Side-chain swaps in a nanobody designed against hydroxymethylglutaryl-CoA reductase

The target is hydroxymethylglutaryl-CoA reductase from Thermotogota.

Target sequence: MLVPKNLVNQVYRVGSMKVGEEGLSMEFKNPFTSATIRKFKEIKIDETVFPLERLKMIVEGRTFCGEDENIPLPVGKIMRMILEGYRKPGNHVIEMVITTREIGDLRFKVEDSAGEKQGV

Starting nanobody, numbered sequentially rather than by an antibody scheme: QVQLVESGGGLVQAGGSLKVSCAASGRTSGIAFTAWFRQAPGKEREFVSGILRSGSIDYADSVKGRFTISRDNTKNTVSLQMDSLKPEDTAVYYCAALVPYRGYGDEDVLDLYWGQGTQVTVSS

This is the structural model for those sequences.
Amino acid sequence: MLVPKNLVNQVYRVGSMKVGEEGLSMEFKNPFTSATIRKFKEIKIDETVFPLERLKMIVEGRTFCGEDENIPLPVGKIMRMILEGYRKPGNHVIEMVITTREIGDLRFKVEDSAGEKQGV
Amino acid sequence: QVQLVESGGGLVQAGGSLKVSCAASGRTSGIAFTAWFRQAPGKEREFVSGILRSGSIDYADSVKGRFTISRDNTKNTVSLQMDSLKPEDTAVYYCAALVPYRGYGDEDVLDLYWGQGTQVTVSS
Repeated sequence: MLVPKNLVNQVYRVGSMKVGEEGLSMEFKNPFTSATIRKFKEIKIDETVFPLERLKMIVEGRTFCGEDENIPLPVGKIMRMILEGYRKPGNHVIEMVITTREIGDLRFKVEDSAGEKQGV
Repeated sequence: QVQLVESGGGLVQAGGSLKVSCAASGRTSGIAFTAWFRQAPGKEREFVSGILRSGSIDYADSVKGRFTISRDNTKNTVSLQMDSLKPEDTAVYYCAALVPYRGYGDEDVLDLYWGQGTQVTVSS
């Protein structure tokens, strides 16, 4: 099921994409009911498949990887997602296919610009 | 297409009760999720409560134990019973629904519909 950009942008924290020591990070806040990501099927960055074993997620202090099942996304809580080892700044398009317990399979894209430190 | 119309808003004293209702019309059998949101002046819109097609229910922490969501499938209505109301509950209450529909091509598109809102005012 395709999730349109205007709906994605209600979950994705636009402007949160940045490059850090761990890799490319971004933030999602669930404004809806509590949900469960049963699993990730695929993640791509700029049309290139990114390995799920290098996908890290932090929710309420708990760490998950992209191969884990039943990743919680409680209402009003932030998930921090990290593509470990990916360090290219600039504009990126990340496409995800996830299976949710509540609504089934969702396919969506996140587009943002990974910020560089101001002032070099 | 789905249309959502809220009703039942009004003025109530703190500690009182009020029931708001959301009537859905159009292609209502496809609704995956129906929820109440609220927006107070100068604040972001926030989730209050929701009900999935499966019947699973969730509440925001700030309203747990005081608010009760219910659904009447024969009338396509989702209601929010609000008890022990506080001045902090003053807001415009919006109904929202997530509805898959057949888009162009073979894949369904998940869409979000909003009502126009109903004002709830809780006086001290």

All structures and binding outcomes described here are computational predictions, not experimental measurements.

1. In the L110R variant, binding to the target is predicted to be far weaker than in the starting design. Binder L110, in the CDR3 loop, rests against target M1 and L7, and its backbone forms a hydrogen bond with that of target L2. With arginine in its place, the nanobody cannot be positioned reliably on the target, so there are no new contacts to inspect. A long, charged side chain is probably ill suited to these nonpolar neighbours, which offer nothing to replace the water it would shed. The starting design is kept.

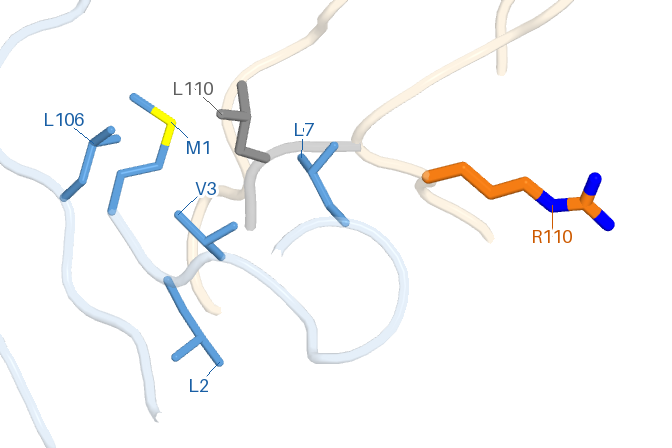
L110R, overlaid on the earlier design's pose near target M1, L2 and L7, with the old side chain in gray, the new one in orange and target residues in blue. Only one of the repeated predictions is pictured each time, with dashes for its possible hydrogen bonds; the discussion ignores those that don't recur across predictions.

2. If S56R is introduced into CDR2, binding is expected to improve. Binder S56 has no consistent contact with the target. Arginine reaches much farther, lying against target E102 and forming a salt bridge with it, while also hydrogen bonding to target T33 and the backbone of target S34. The gain plausibly arises because this patch offers both a negative charge and hydrogen-bond acceptors to the guanidinium group. S56R is carried forward in the best design so far.

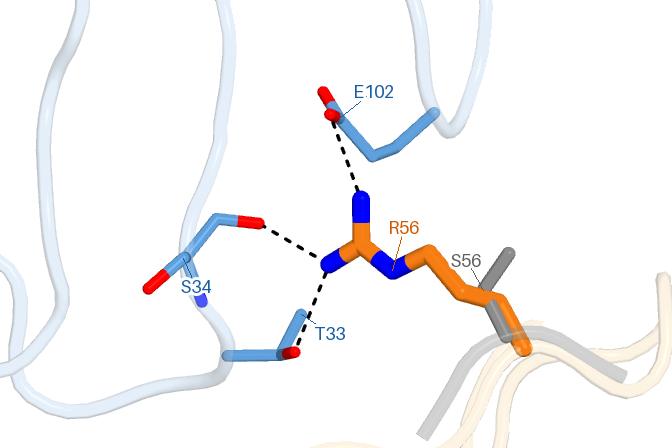
S56R, shown with target T33, S34 and E102.

3. According to the prediction, L110F makes the binder much worse at holding the target than the best design so far. Leucine's contacts with target M1, L2 and L7 give way to a complex with no dependable arrangement. Phenylalanine is also nonpolar, so hydrophobicity alone appears insufficient here. Its broad, rigid ring may not fit while the binder's backbone stays paired with target L2. The swap is dropped.

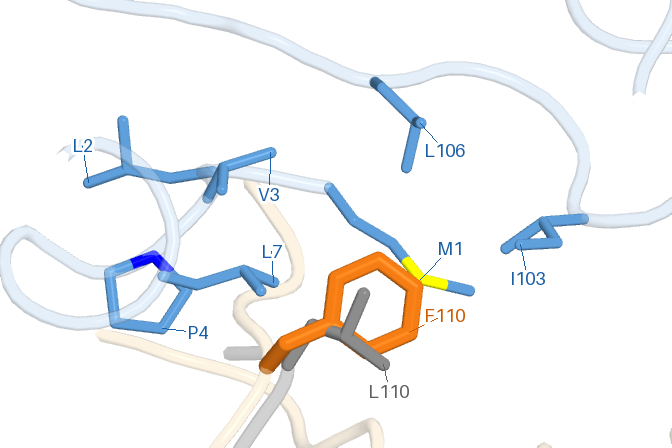
L110F among target M1, L2, V3, L7 and L106.

4. What D58V in CDR2 produces is far weaker modelled binding than that of the best design so far. Binder D58 hydrogen bonds to target T33 and S34, including the backbone of the latter, whereas the valine variant finds no convincing placement. Valine's side chain cannot form hydrogen bonds, and it would presumably leave these polar groups without a partner. D58 stays.

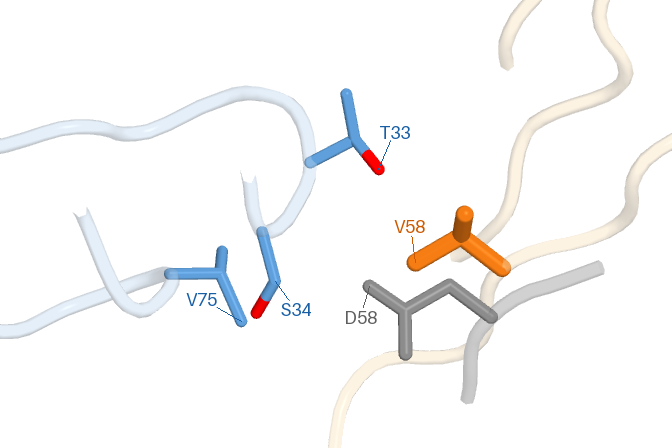
D58V beside target T33, S34 and V75.

5. This round tries A32R in CDR1 together with L110I in CDR3, and predicted binding rises above that of the best design so far. Binder A32 has no stable contact, and R32 only grazes target M1 and I103. Binder I110 retains leucine's contact with target M1 and the backbone hydrogen bond to target L2, but not the contact with target L7. Elsewhere, binder L98 shifts from target L7 to I103, binder D111 meets target P4, and binder F33 loses touch with target F32. Isoleucine seems compatible with the site, being aliphatic and the same size as leucine, but the gain cannot be assigned to either swap alone. Both are carried forward.

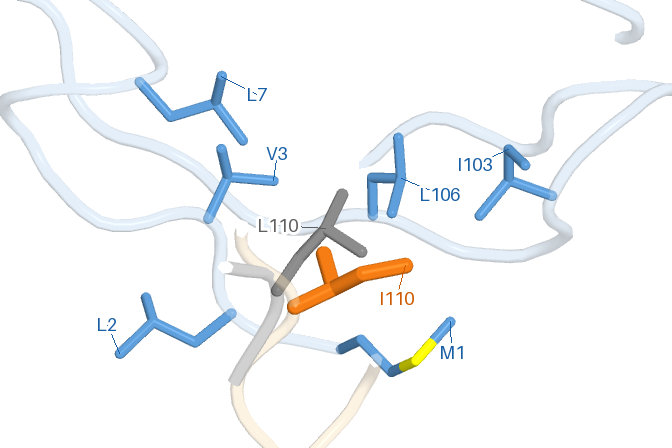
L110I, shown with target M1, L2, V3, L7, I103 and L106.

6. F33G in CDR1 is predicted to make the nanobody a tighter binder than the best design so far. The ring of binder F33 lies against target T33, while glycine merely brushes target F32. Around it, however, binder R32 gains a hydrogen bond to the backbone of target I103, binder A35 settles against target F32, and binder L52 against target T33. In exchange, binder R56 and D58 lose their hydrogen bonds to the backbone of target S34, and D58 also loses its bond to target T33. Removing the ring may let its neighbours sit more closely, although these mixed changes do not establish the cause. F33G joins the retained swaps.

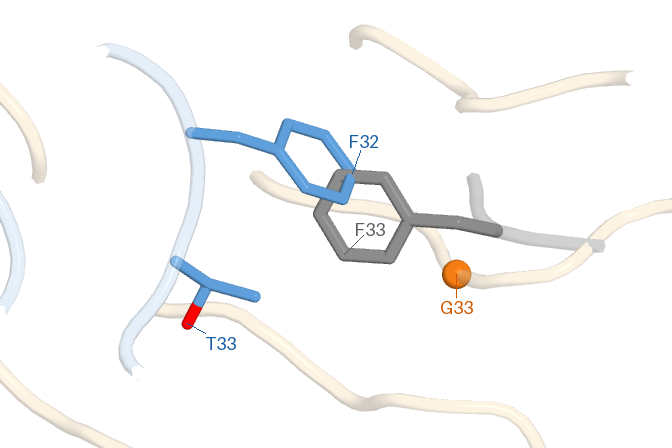
F33G next to target F32 and T33.

7. In the variant with T34L in CDR1 and G50R in CDR2, computed binding is far weaker than in the best design so far. Binder T34 and G50 make only glancing contact with target F32 and T33, respectively, and after the swaps no reliable complex emerges. Both replacements add bulk, and one adds charge, so crowding near these target residues is a reasonable guess. Either swap or both could be responsible, and neither is kept.

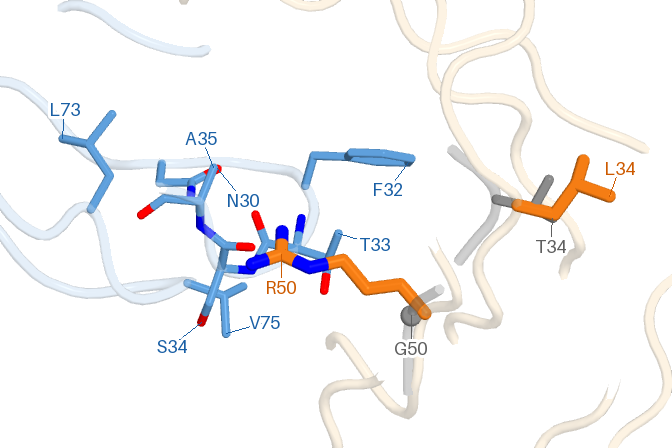
T34L and G50R, overlaid on the earlier design's pose near target F32, T33, S34 and V75.

8. If R56K is introduced, the prediction is impaired binding. In the best design so far, binder R56 lies along target S34, A35 and E102, hydrogen bonds to target T36 and forms the salt bridge with E102. Lysine preserves the contact and salt bridge with E102 but none of the rest. Positive charge therefore seems to be only part of arginine's contribution, with its flat, hydrogen-bonding end reaching partners that lysine misses. R56 is retained.

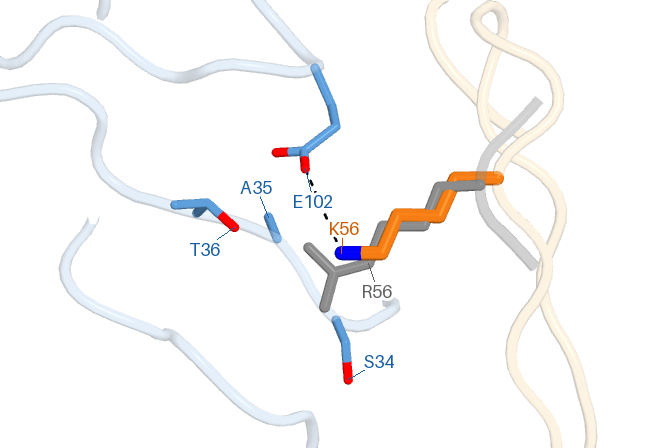
R56K, shown with target S34, A35, T36 and E102.

9. According to the model, R56H leaves the binder less able to hold the target than the best design so far. Histidine only skims target S34 and E102, without the salt bridge or the hydrogen bond to target T36. Binder D58 regains its hydrogen bond to the backbone of target S34, but this does not make up the difference. Shorter and mostly uncharged at neutral pH, histidine probably lacks both the reach and the charge for this site. The swap is set aside.

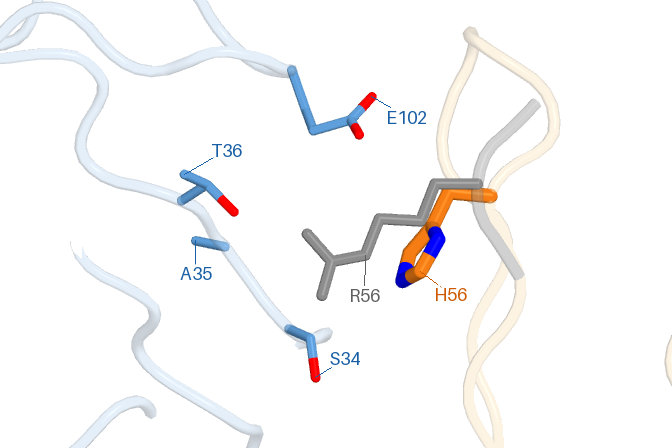
R56H near target S34, A35, T36 and E102.

10. What S54I in CDR2 and L98H in CDR3 produce together is much weaker predicted binding than that of the best design so far. Binder I54 turns serine's marginal contact with target E102 into a firmer one. Binder L98 sits against target F32 and I103, and histidine keeps F32 but trades I103 for target L7. Meanwhile, binder D58 gains a hydrogen bond to the backbone of target S34, and binder R56 loses contact with target A35. Placing a polar ring among hydrophobic residues could be costly, but an effect of S54I cannot be excluded. Both swaps are discarded.

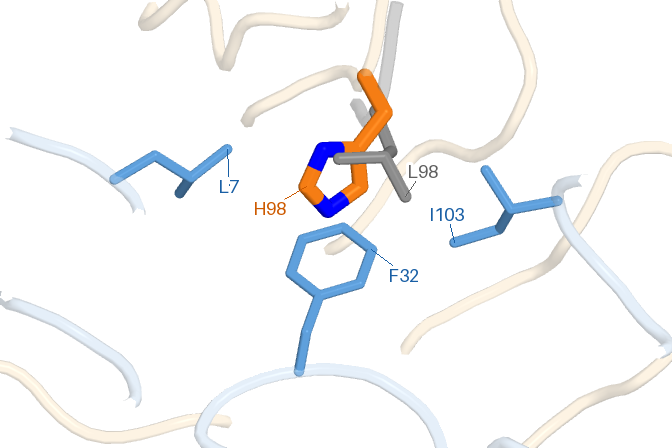
L98H among target L7, F32 and I103.

11. This round tries D58Y, and modelled binding drops far below that of the best design so far. Binder D58 now touches and hydrogen bonds to target S34, while the tyrosine variant has no trustworthy position on the target. Tyrosine can form hydrogen bonds, but its hydroxyl sits at the far end of a large ring. Taken with D58V, this suggests that the site favors a short polar side chain, possibly an acidic one. Aspartate is kept.

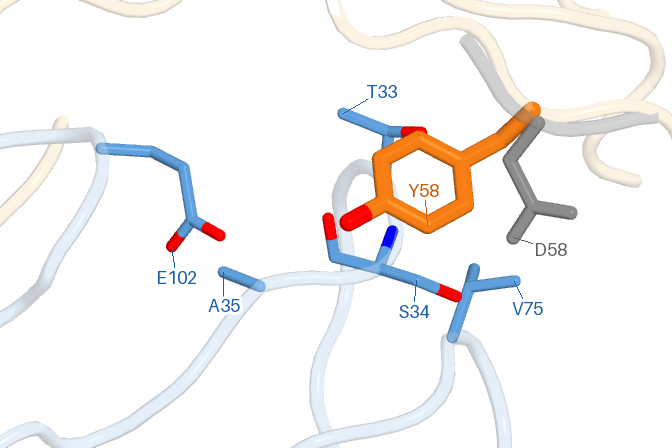
D58Y, overlaid on the earlier design's pose near target T33, S34 and V75.

12. I110Y is expected to make the nanobody a far looser binder than the best design so far. In that design, binder I110 nestles among target M1, V3 and L106, with its backbone bonded to that of target L2. With tyrosine, the model cannot settle on a bound arrangement. A bulky ring with a polar tip is probably a poor match for this nonpolar space, in keeping with the earlier results for phenylalanine and arginine. I110 stays.

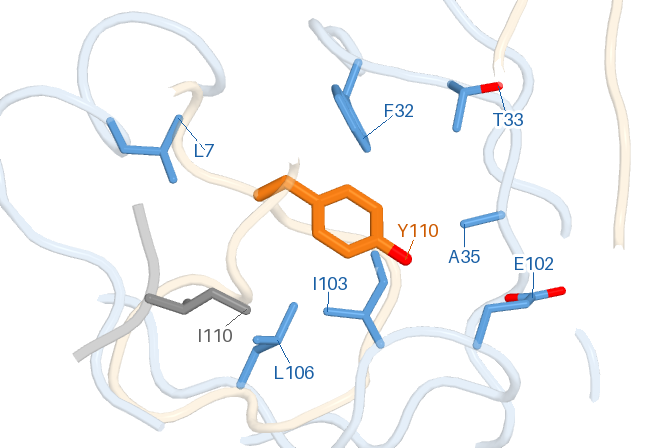
I110Y, overlaid on the earlier design's pose with target L7, F32, I103 and L106.

13. In the I110F variant, the predicted hold on the target is much weaker than in the best design so far. Again the complex is too uncertain to show what becomes of the contacts with target M1, L2, V3 and L106. Because phenylalanine lacks tyrosine's hydroxyl, the size and shape of the ring are the likelier difficulty. Phenylalanine has now fared badly as a replacement for both leucine and isoleucine, and it is not adopted.

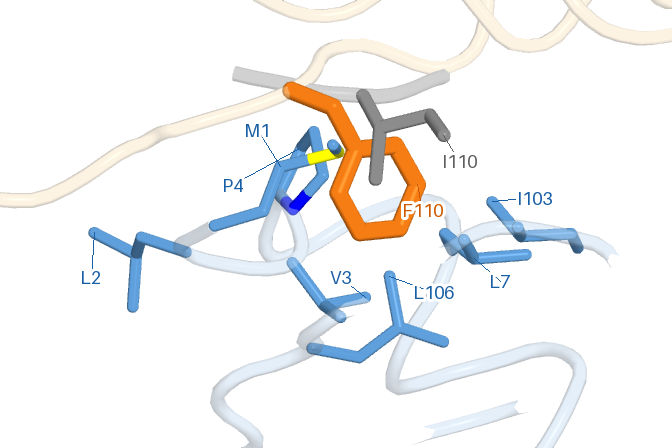
I110F among target M1, L2, V3, L7 and L106.

14. If R56G is introduced, the computed verdict is a large loss of binding relative to the best design so far. Glycine makes no lasting contact, giving up all of arginine's interactions with target S34, A35, T36 and E102. The losses also spread, as binder R32 no longer rests against target M1, binder D58 against target S34, or binder I110 against target V3. This suggests that arginine helps to seat the whole interface. The swap is rejected.

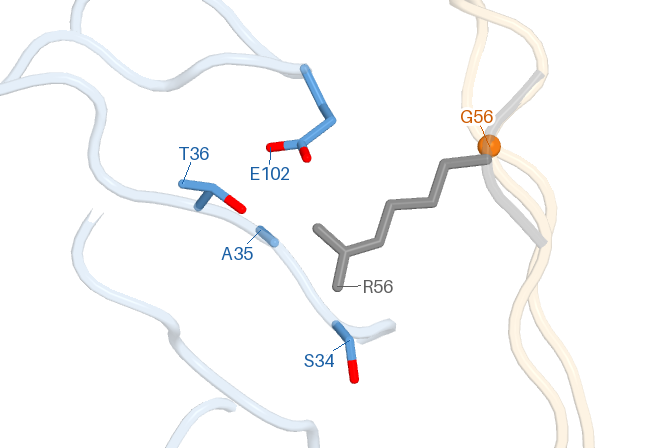
R56G beside target S34, A35, T36 and E102.

15. According to the prediction, R56Q makes the binder worse at holding the target than the best design so far. Glutamine hydrogen bonds to the backbone of target S34, but it is neutral and forms no salt bridge with target E102. Arginine's contacts with target A35 and T36 are also absent. Like lysine and histidine, it seems to supply only part of what arginine offers, which may explain why all three cost less than glycine. R56 remains.

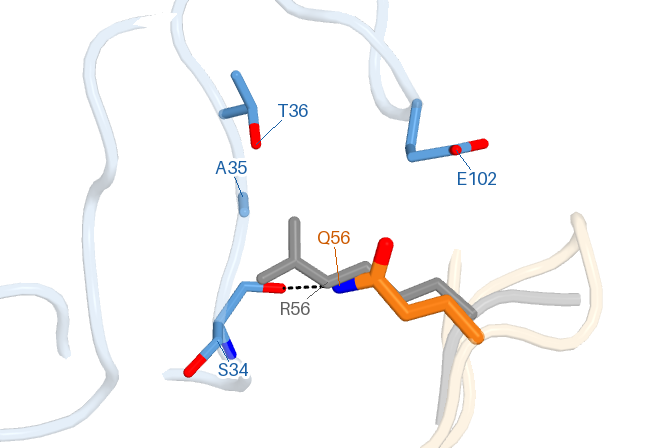
R56Q, shown with target S34, A35, T36 and E102.

The best design overall is that of round 6. It carries A32R, F33G, S56R and L110I, and is predicted to bind far better than the starting nanobody, with a confidently modelled interface.

Final sequence: QVQLVESGGGLVQAGGSLKVSCAASGRTSGIRGTAWFRQAPGKEREFVSGILRSGRIDYADSVKGRFTISRDNTKNTVSLQMDSLKPEDTAVYYCAALVPYRGYGDEDVIDLYWGQGTQVTVSS

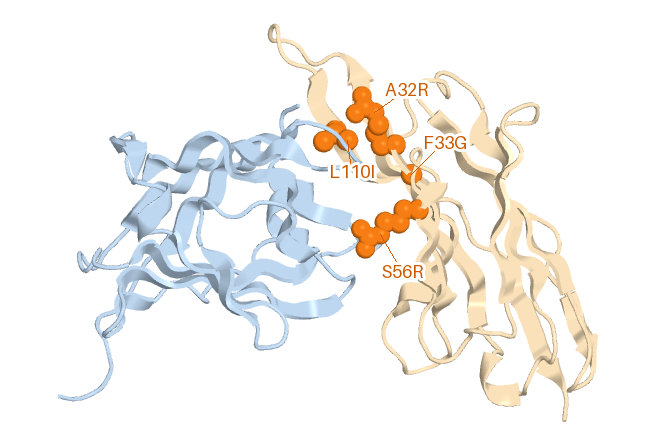
The whole final complex, with the target in pale blue, the binder in pale orange and the side chains that differ from the start as orange spheres.

The predictions favor a binder that covers the target's hydrophobic N-terminal residues and the area around its F32, while meeting the polar patch at its S34, T36 and E102. At the N-terminus, the backbones of binder D108 and I110 pair with target L2, and binder E107 forms a salt bridge with target R107. Binder position 110 is best served by a branched aliphatic side chain, isoleucine or leucine, with aromatic rings and arginine strongly disfavored. Target F32 is surrounded by binder A35, F37, F47, L98 and L112, which suggests keeping this group nonpolar, although none was varied alone.

At the polar patch, the predictions favor arginine at binder position 56, where it combines reach, charge and hydrogen bonding, and aspartate over valine or tyrosine at position 58. In CDR1, they prefer glycine to phenylalanine at position 33. Binder R32 reaches the backbone of target I103, though its separate contribution is unknown. The pairs T34L with G50R and S54I with L98H are also predicted to weaken binding greatly and are best avoided, even though the cost cannot be traced to a single swap.